# Shaping a minibinder against a Myxococcota STAS/SEC14 domain protein

A tryptophan projects from a helix of the target, a STAS/SEC14 domain-containing protein from Myxococcota. Lysines flank it, and beyond them lie a pair of glycines and a patch of methionine, phenylalanine and leucine. A 70-residue minibinder covers this site with two helices and an acidic N-terminal loop. Every structure and outcome here is a computed prediction, untested by experiment.

Target sequence, possibly one domain of the full protein: MIETIDVGHSRVVGLRASGRVTHQDYAHVLVPTLEAALARASAAGHKLRFYYELGEDFEGYTKHALWDDAKIGGMHLHDFERIAVVSEHPMILAAVRMFGPLVSGEVRVWPNQARVQARAWIGLADHEK

Starting binder: HEEEEEDEDDEEFTAADQELFQEFFSNLEEKLKELRKKGGDKAELKKTWMETIDEYEELFFEEADEEEEQ

Computed backbone of the complex, before any changes:
């Protein structure tokens, strides 16, 4: 399941994954939410920040959902100025390590116990380089 | 719970799917590393990513499109 979450920052789109993530979660929740947020950021003249929390109850992606994730990542590779990922899954950590240098913004990952720090970081002012 | 019997959903990966995804991941990583060595720009990185997606998408879902018995 994917649901939107309010992380308290106007430039941040926040999502939380729990249980099994499916193609329907991407089609009905993630994609519409992301596209609407990107449109608002473009109209306001700023880039978006993305906060994605894979909760302790996250069980994985279905085959289609994993592929949707790869496609969305490629289509929006340069649309974010910051990406915060809260996860302890080895595959997610490996993906962030590989793709982080390719993103034009900054990508950081935190364990689940540090999600408060992740939420604070994603909302910090642009003085950090 | 100590034994999490994973729910075997309709879209769960097969062993063949896992191998194909690992190949996709390795191929993409190699291509993107090579582009970075050459000083590839943002457009080239995105193009390479989406081309690799297109290359493997047919293989992942060929069961629906290319169901041919020999």
């Amino acid at each position: 399941m994917i649901e939107t979450i309010d992380v308290g920052h106007s430039r941040v789109v926040g999502l939380r994954a729990s249980g099994r993530v499916t193609h329907q979660d991407y089609a009905h929740v993630l994609v519409p939410t992301l596209e609407a947020a990107l449109a608002r950021a473009s109209a306001a003249g700023h880039k978006l920040r993305f906060y994605y929390e894979l909760g302790e109850d996250f069980e994985g992606y279905t085959k289609h959902a994993l592929w949707d994730d790869a496609k969305i990542g490629g289509m929006h590779l340069h649309d974010f100025e910051r990406i915060a990922v809260v996860s302890e899954h080895p595959m997610i950590l490996a993906a962030v390590r590989m793709f982080g240098p390719l993103v034009s913004g900054e990508v950081r990952v935190w364990p689940n116990q540090a999600r408060v720090q992740a939420r604070a970081w994603i909302g910090l002012a642009d003085h950090e380089k | 719970h100590e034994e999490e019997e994973e729910d075997e959903d309709d879209e769960e990966f097969t062993a063949a799917d896992q191998e194909l995804f690992q190949e996709f991941f390795s191929n993409l990583e190699e291509k993107l590393k090579e582009l970075r060595k050459k000083g590839g720009d943002k457009a080239e990185l995105k193009k390479t990513w989406m081309e690799t997606i297109d290359e493997y998408e047919e293989l992942f879902f060929e069961e629906a499109d290319e169901e041919e018995e020999q």

Each variant is built from the running best and compared with it, beginning with the starting binder.

## Helix 1 and the N-terminal loop

Computed against the running best, D17Q/L28Y is negative for binding. On binder helix 1, Asp17 forms a salt bridge with target Lys63, and Leu28 rests against target Phe99. The variant has no reliable pose, so its new contacts are unknown. Glutamine gives up the charge and tyrosine brings bulk and a hydroxyl to a nonpolar contact, so either could be responsible.

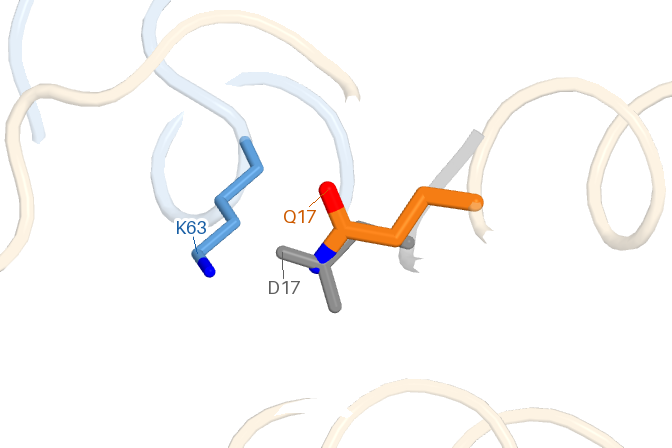
D17Q beside target Lys63, with the old side chain gray, the new one orange and the target's residues blue. These views use one predicted model apiece and draw its polar contacts as dashes; the description keeps to bonds found in a majority of the models.

Binding-wise, the E11S/L32W variant is predicted to be impaired. Binder Glu11, in the loop, hydrogen-bonds to target Thr62 and touches His64, while Leu32 on helix 1 meets target Phe99 and Leu102. The edited binder cannot be placed with confidence. A lost hydrogen bond and an oversized ring are both candidate causes, which this pair alone cannot separate.

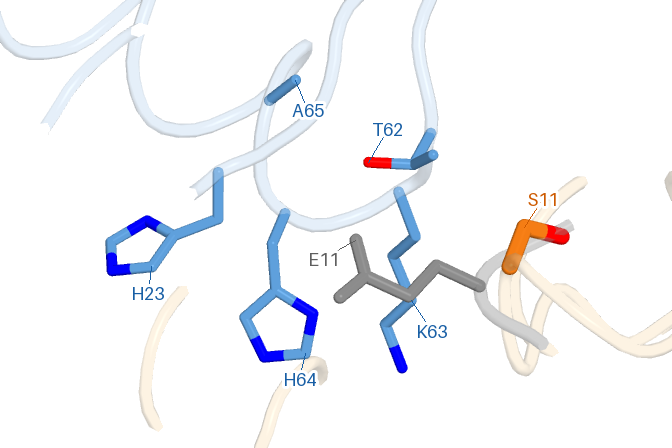
E11S with target His23 and the stretch from Thr62 to Ala65.

Think of D7H as a neutral edit for predicted binding. Neither aspartate nor histidine keeps a steady contact with the target from this loop position, which probably explains why removing the negative charge matters little. The edit is not kept.

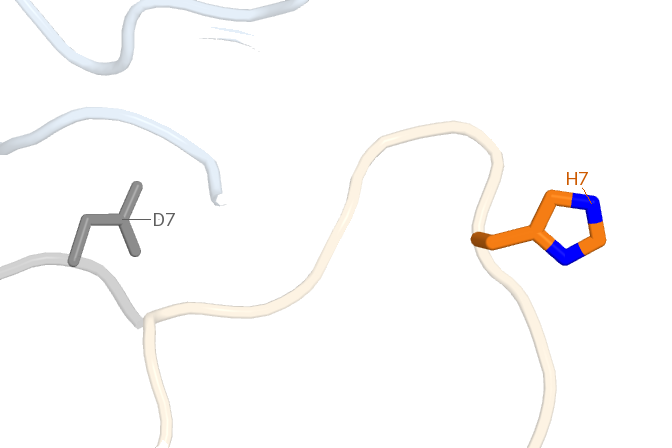
D7H, with the old binder laid onto the new pose and no target residue near enough to draw.

Against the running best, E11T computes as flat for binding. The hydrogen bond from binder Glu11 to target Thr62 goes, and Thr11 instead lies against target Lys63, bonding to it backbone to backbone. One interaction may compensate for the other, and the starting binder stays in place.

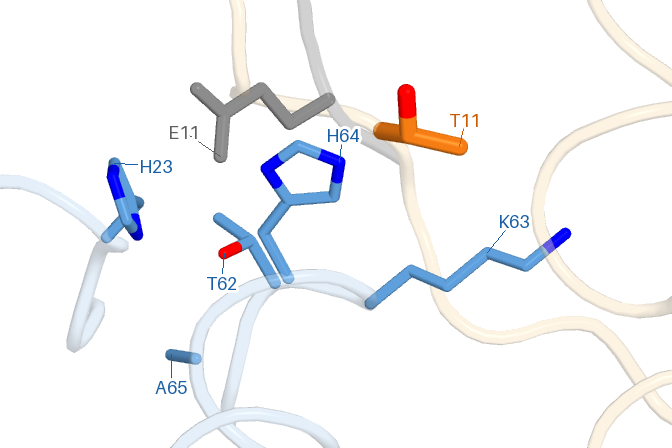
E11T near target His23, Thr62, Lys63, His64 and Ala65.

## Helix 2 and the loop beside target Thr62

For binding, the K46L variant is modelled as impaired. Lys46, on binder helix 2, lies along target Met75 and donates a hydrogen bond to its backbone. Leucine offers hydrocarbon surface but has no donor in its side chain. That loss is a plausible cause, although there is no dependable pose to check it against.

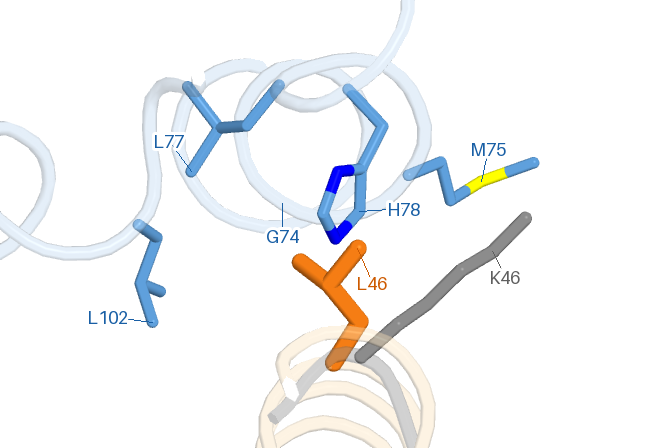
K46L with target Gly74, Met75, Leu77, His78 and Leu102.

Treat E11S on its own as neutral for computed binding. Serine gives up the glutamate's contacts with target Thr62 and His64 and finds no lasting replacement, so those contacts appear dispensable. By isolating one half of E11S/L32W, this variant also points to the tryptophan at binder position 32 as the likelier problem in that pair.

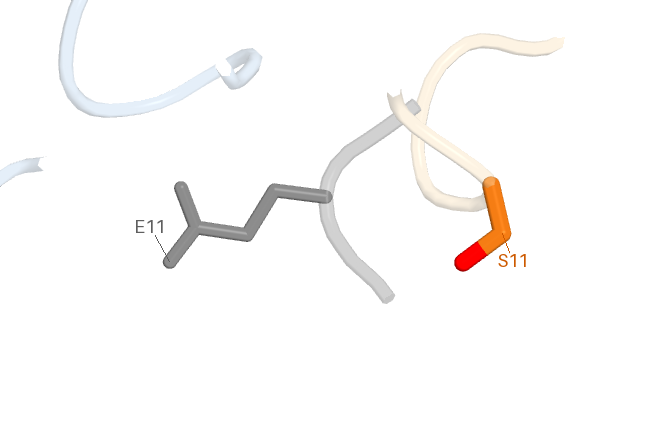
E11S, with the old binder overlaid on the new pose and no target residue within drawing range.

Compared with the running best, L28N/F61I is predicted to be negative for binding. Binder Leu28 meets target Phe99, and Phe61 on helix 2 spreads across target Lys63, His64 and Trp67. Asparagine makes the first position polar, while isoleucine replaces a broad ring with a smaller, branched group. No trustworthy pose emerges, and either edit could weaken the nonpolar packing.

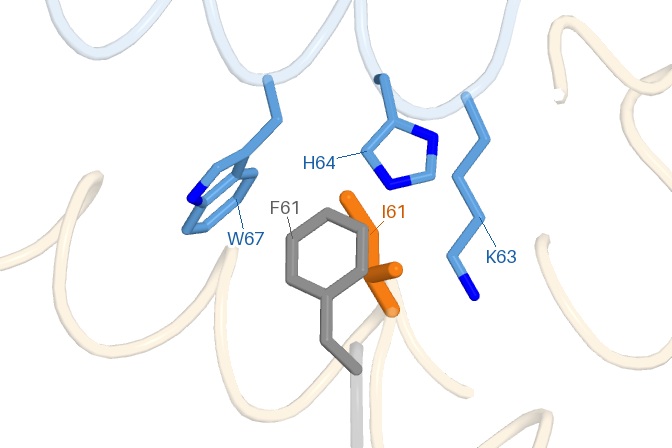
F61I, with the variant laid onto the earlier design's pose beside target Lys63, His64 and Trp67.

In binding terms, the M50K variant is expected to be impaired. Met50 on binder helix 2 covers target Gly74 and Met75. Glycine leaves the backbone exposed, and a flexible, nonpolar methionine can settle closely over it. The variant's placement is uncertain, but lysine's charge may be costly to bury there, especially near target Lys71.

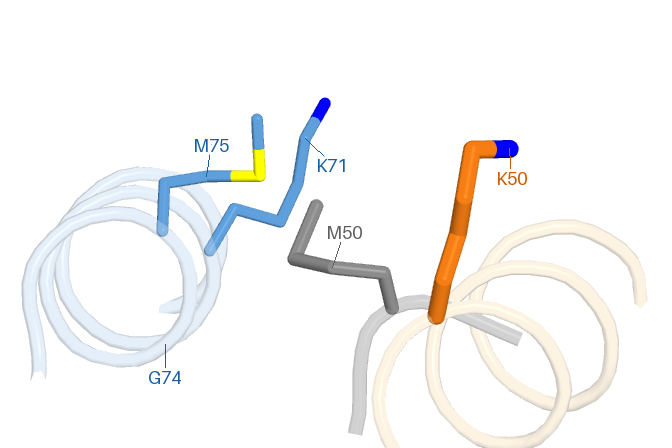
M50K facing target Lys71, Gly74 and Met75.

Think of E11Y/M50Y as a downgrade to predicted binding. It replaces both the binder glutamate beside target Thr62 and the methionine over target Gly74 and Met75, and yields no convincing pose. Position 11 has tolerated other residues, so suspicion falls on the rigid ring at 50. Those tolerated residues are small, however, and Tyr11 cannot be cleared.

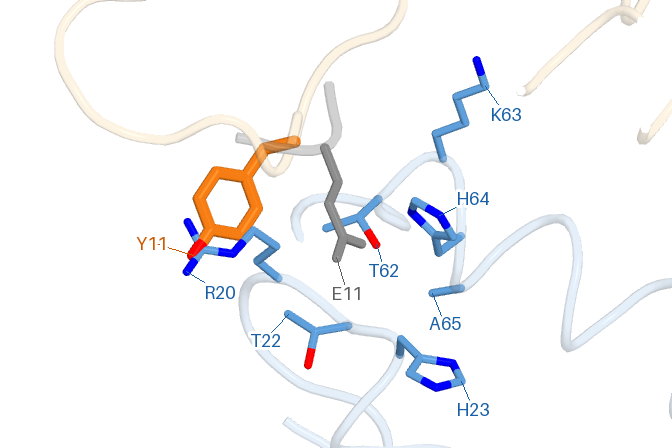
E11Y, with the variant laid onto the earlier design's pose near target residues including Arg20, His23, Thr62 and His64.

Computed against the running best, E6D is flat for binding. The edit shortens a side chain in the binder's loop while preserving its charge. Neither version holds on to the target, so there seems to be little to gain or lose.

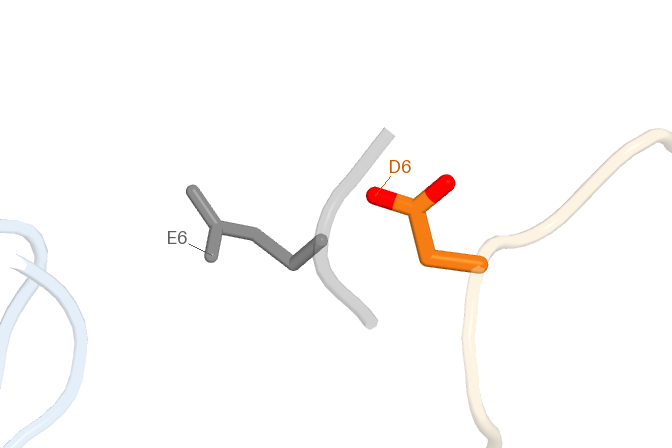
E6D, with the old binder laid onto the new pose and no target residue close enough to show.

Binding-wise, the E11G variant is predicted to be essentially unchanged. Binder Gly11 loses the contacts with target Thr62 and His64 but makes a main-chain hydrogen bond with the backbone of Lys63, as threonine does. Such a bond needs no side chain, which fits the view that the glutamate is optional.

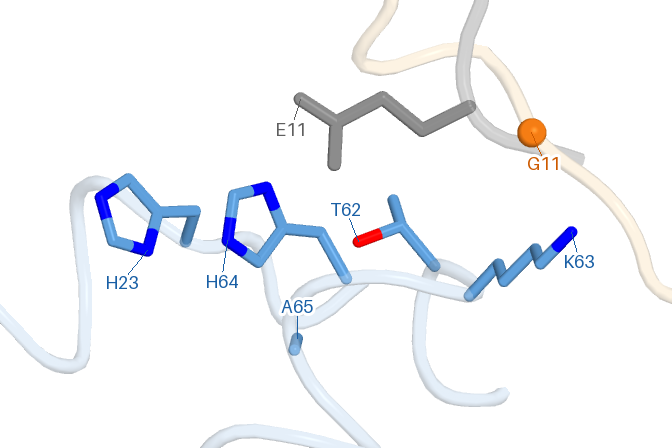
E11G alongside target His23 and Thr62 through Ala65.

Read K46Y as a downgrade to modelled binding. The binder again loses the lysine that bonds to the backbone of target Met75, and again its pose is unresolved. Tyrosine can donate a hydrogen bond, but from a stiff ring. Taken with K46L, this suggests that the position favors lysine's flexible reach, its charged tip, or both. The starting binder remains the running best.

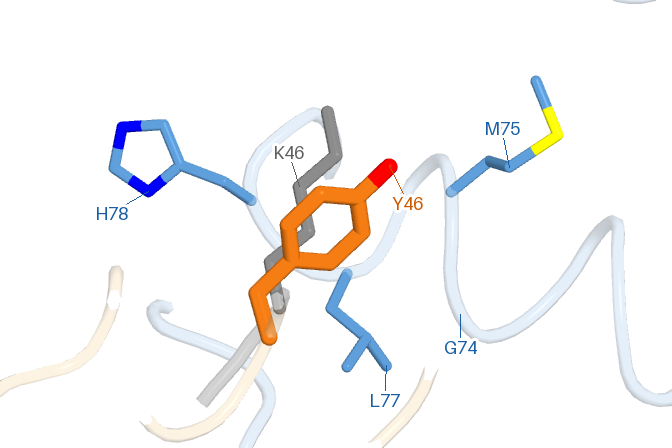
K46Y with target Gly74, Met75, Leu77 and His78.

## The rims of the site and the patch around target Phe99

Computed against the running best, F13P/K42P is positive for binding. In the binder's loop, Phe13 touches target Lys63 and Leu66, whereas Pro13 touches Thr62 and Lys63. Its neighbor, binder Glu12, gains a salt bridge to target Arg20. Near the start of helix 2, Pro42 preserves the lysine's packing and backbone hydrogen bond with target His78, while removing a positive charge close to target Lys47.

Proline restricts the backbone and often suits a helix's first turn, so added rigidity, reduced repulsion and the new salt bridge could all contribute. Neither edit is tested alone, and both pass into the new running best.

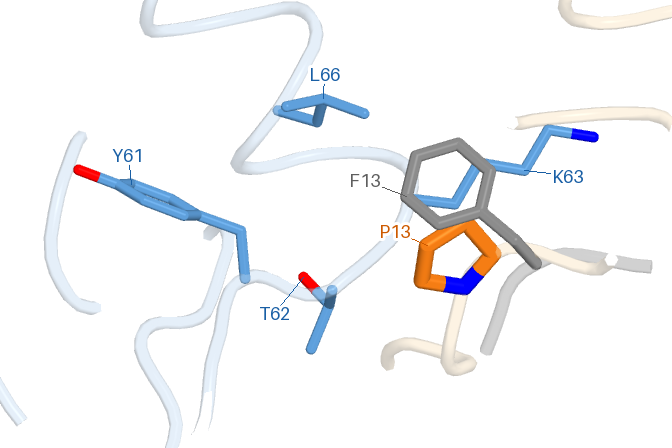
F13P beside target Tyr61, Thr62, Lys63 and Leu66.

As for binding, the F25R/R36K variant is predicted to be improved. In the running best, Phe25 on helix 1 touches only target Phe99, whereas Arg25 reaches Ala95 as well. Binder Lys36 keeps the contact that arginine makes with target Leu102, and binder Glu29 loses one with target Phe99.

Arginine's hydrocarbon stem may cover the edge of this nonpolar patch while its charged end stays in water, though the gain cannot be assigned to one edit. Both are carried forward.

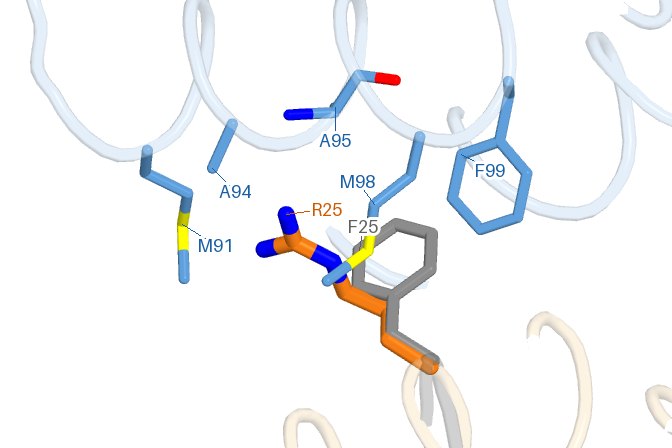
F25R with target Met91, Ala94, Ala95, Met98 and Phe99.

Think of P42Q/W49Q as a large downgrade to predicted binding. Binder Trp49 nestles against target Gly73, Gly74, Leu77 and Phe99 and hydrogen-bonds to the backbone of Ala70. Gln49 retains only the Gly74 contact. Binder Gln42 still touches target His78 but loses the backbone hydrogen bond.

Other contacts disappear too: binder Asp10 leaves target His23, binder Leu32 leaves target Phe99, and binder Lys46 no longer bonds to the backbone of target Met75. Losing the broad indole over the glycines is the likelier cause, but P42Q may share the blame. Both edits are discarded.

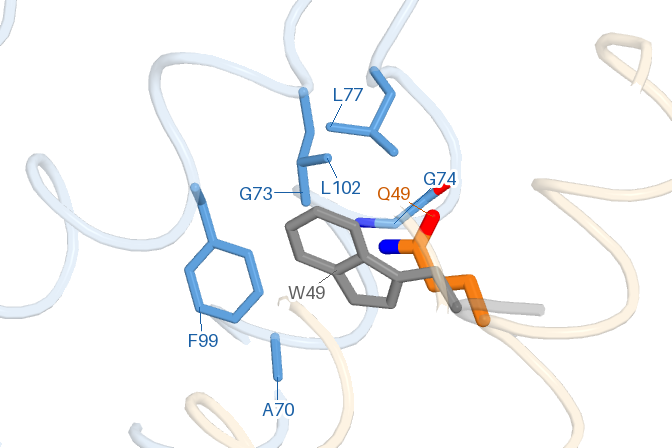
W49Q among target Ala70, Gly73, Gly74, Leu77, Phe99 and Leu102.

## The binder's N-terminus and the surface around target Trp67

Set against the running best, E3T computes as flat for binding. Neither residue at binder position 3 engages the target consistently. Further along the loop, Asp9 picks up a contact with target His64, while Asp10 lets go of target His23 and Thr62. The loop appears able to trade contacts at little cost, and the edit is not retained.

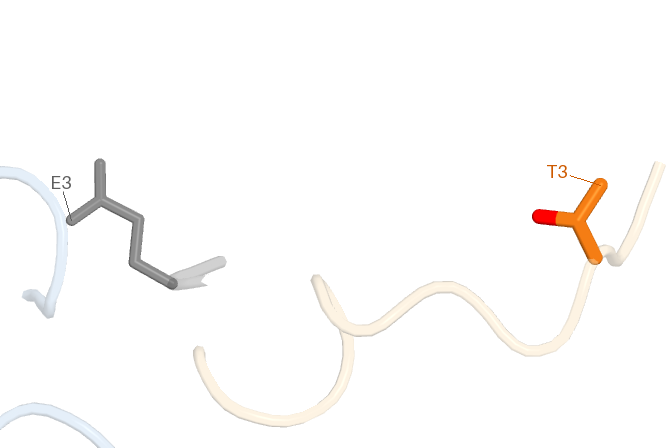
E3T, with the old binder superposed on the new pose and no target residue near enough to appear.

Binding-wise, the L20F variant is predicted to be greatly improved. Leu20 on binder helix 1 has no steady partner on the target, but Phe20 reaches target Trp67. Binder Phe21 and Arg25 also gain contacts with target Met91, and binder Met50 with target Lys71. In exchange, binder Pro13 and Asp17 stop packing against target Lys63, and binder Asp10 against target His23.

The added ring probably helps enclose the target's tryptophan and may adjust how both helices sit. Because this is a single edit, the gain belongs to L20F, and it is kept.

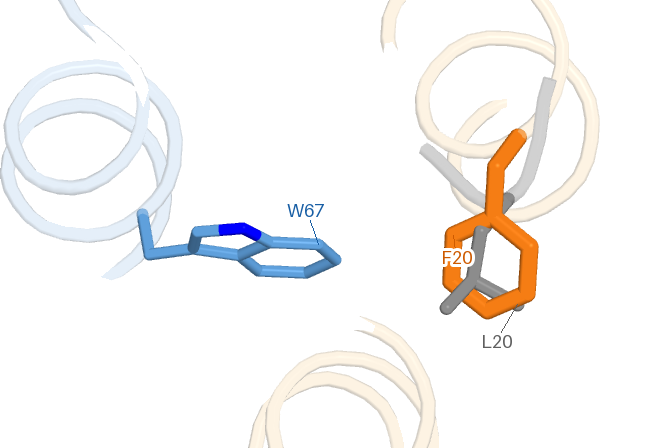
L20F next to target Trp67.

## The assembled interface

The best design overall carries F13P/L20F/F25R/R36K/K42P. Its predicted binding is far better than the starting binder's, and its interface is modelled with confidence.

Final binder: HEEEEEDEDDEEPTAADQEFFQEFRSNLEEKLKELKKKGGDPAELKKTWMETIDEYEELFFEEADEEEEQ

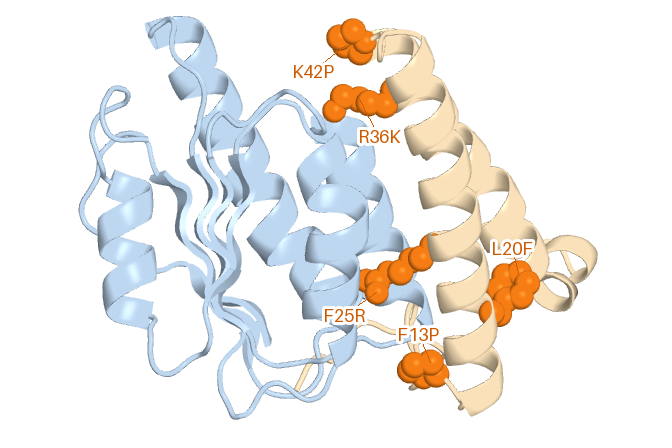
The whole final complex, with the target pale blue, the binder pale orange and side chains that differ from the start as orange spheres.

The predictions favor an aromatic enclosure for target Trp67, built from binder Phe20, Phe21, Phe24, Tyr56, Phe60 and Phe61, with the most direct evidence for Phe20. Acidic side chains complement the flanking lysines: binder Asp17 pairs with target Lys63, and binder Glu57 with target Lys71.

Over the target stretch from Ala70 to Met75, the favored binder residues are tryptophan at 49, a flexible nonpolar methionine at 50, and a lysine at 46 that reaches the backbone. Around target Phe99 and Leu102, the models prefer leucines at binder positions 28 and 32, with Arg25 and Lys36 supported as a pair. The prolines at 13 and 42 are likewise supported only together.

The predictions argue against leucine or tyrosine at binder position 46, and against lysine at 50. With less certainty, since these edits come in pairs, they also disfavor bulky rings at 28, 32 or 50, a small polar residue at 28, a neutral residue at 17, and removal of the rings at 49 or 61. The edits tried at 3, 6 and 7, and small residues at 11, make little difference, so the modelled interface appears to depend chiefly on closely fitted side chains along the two helices.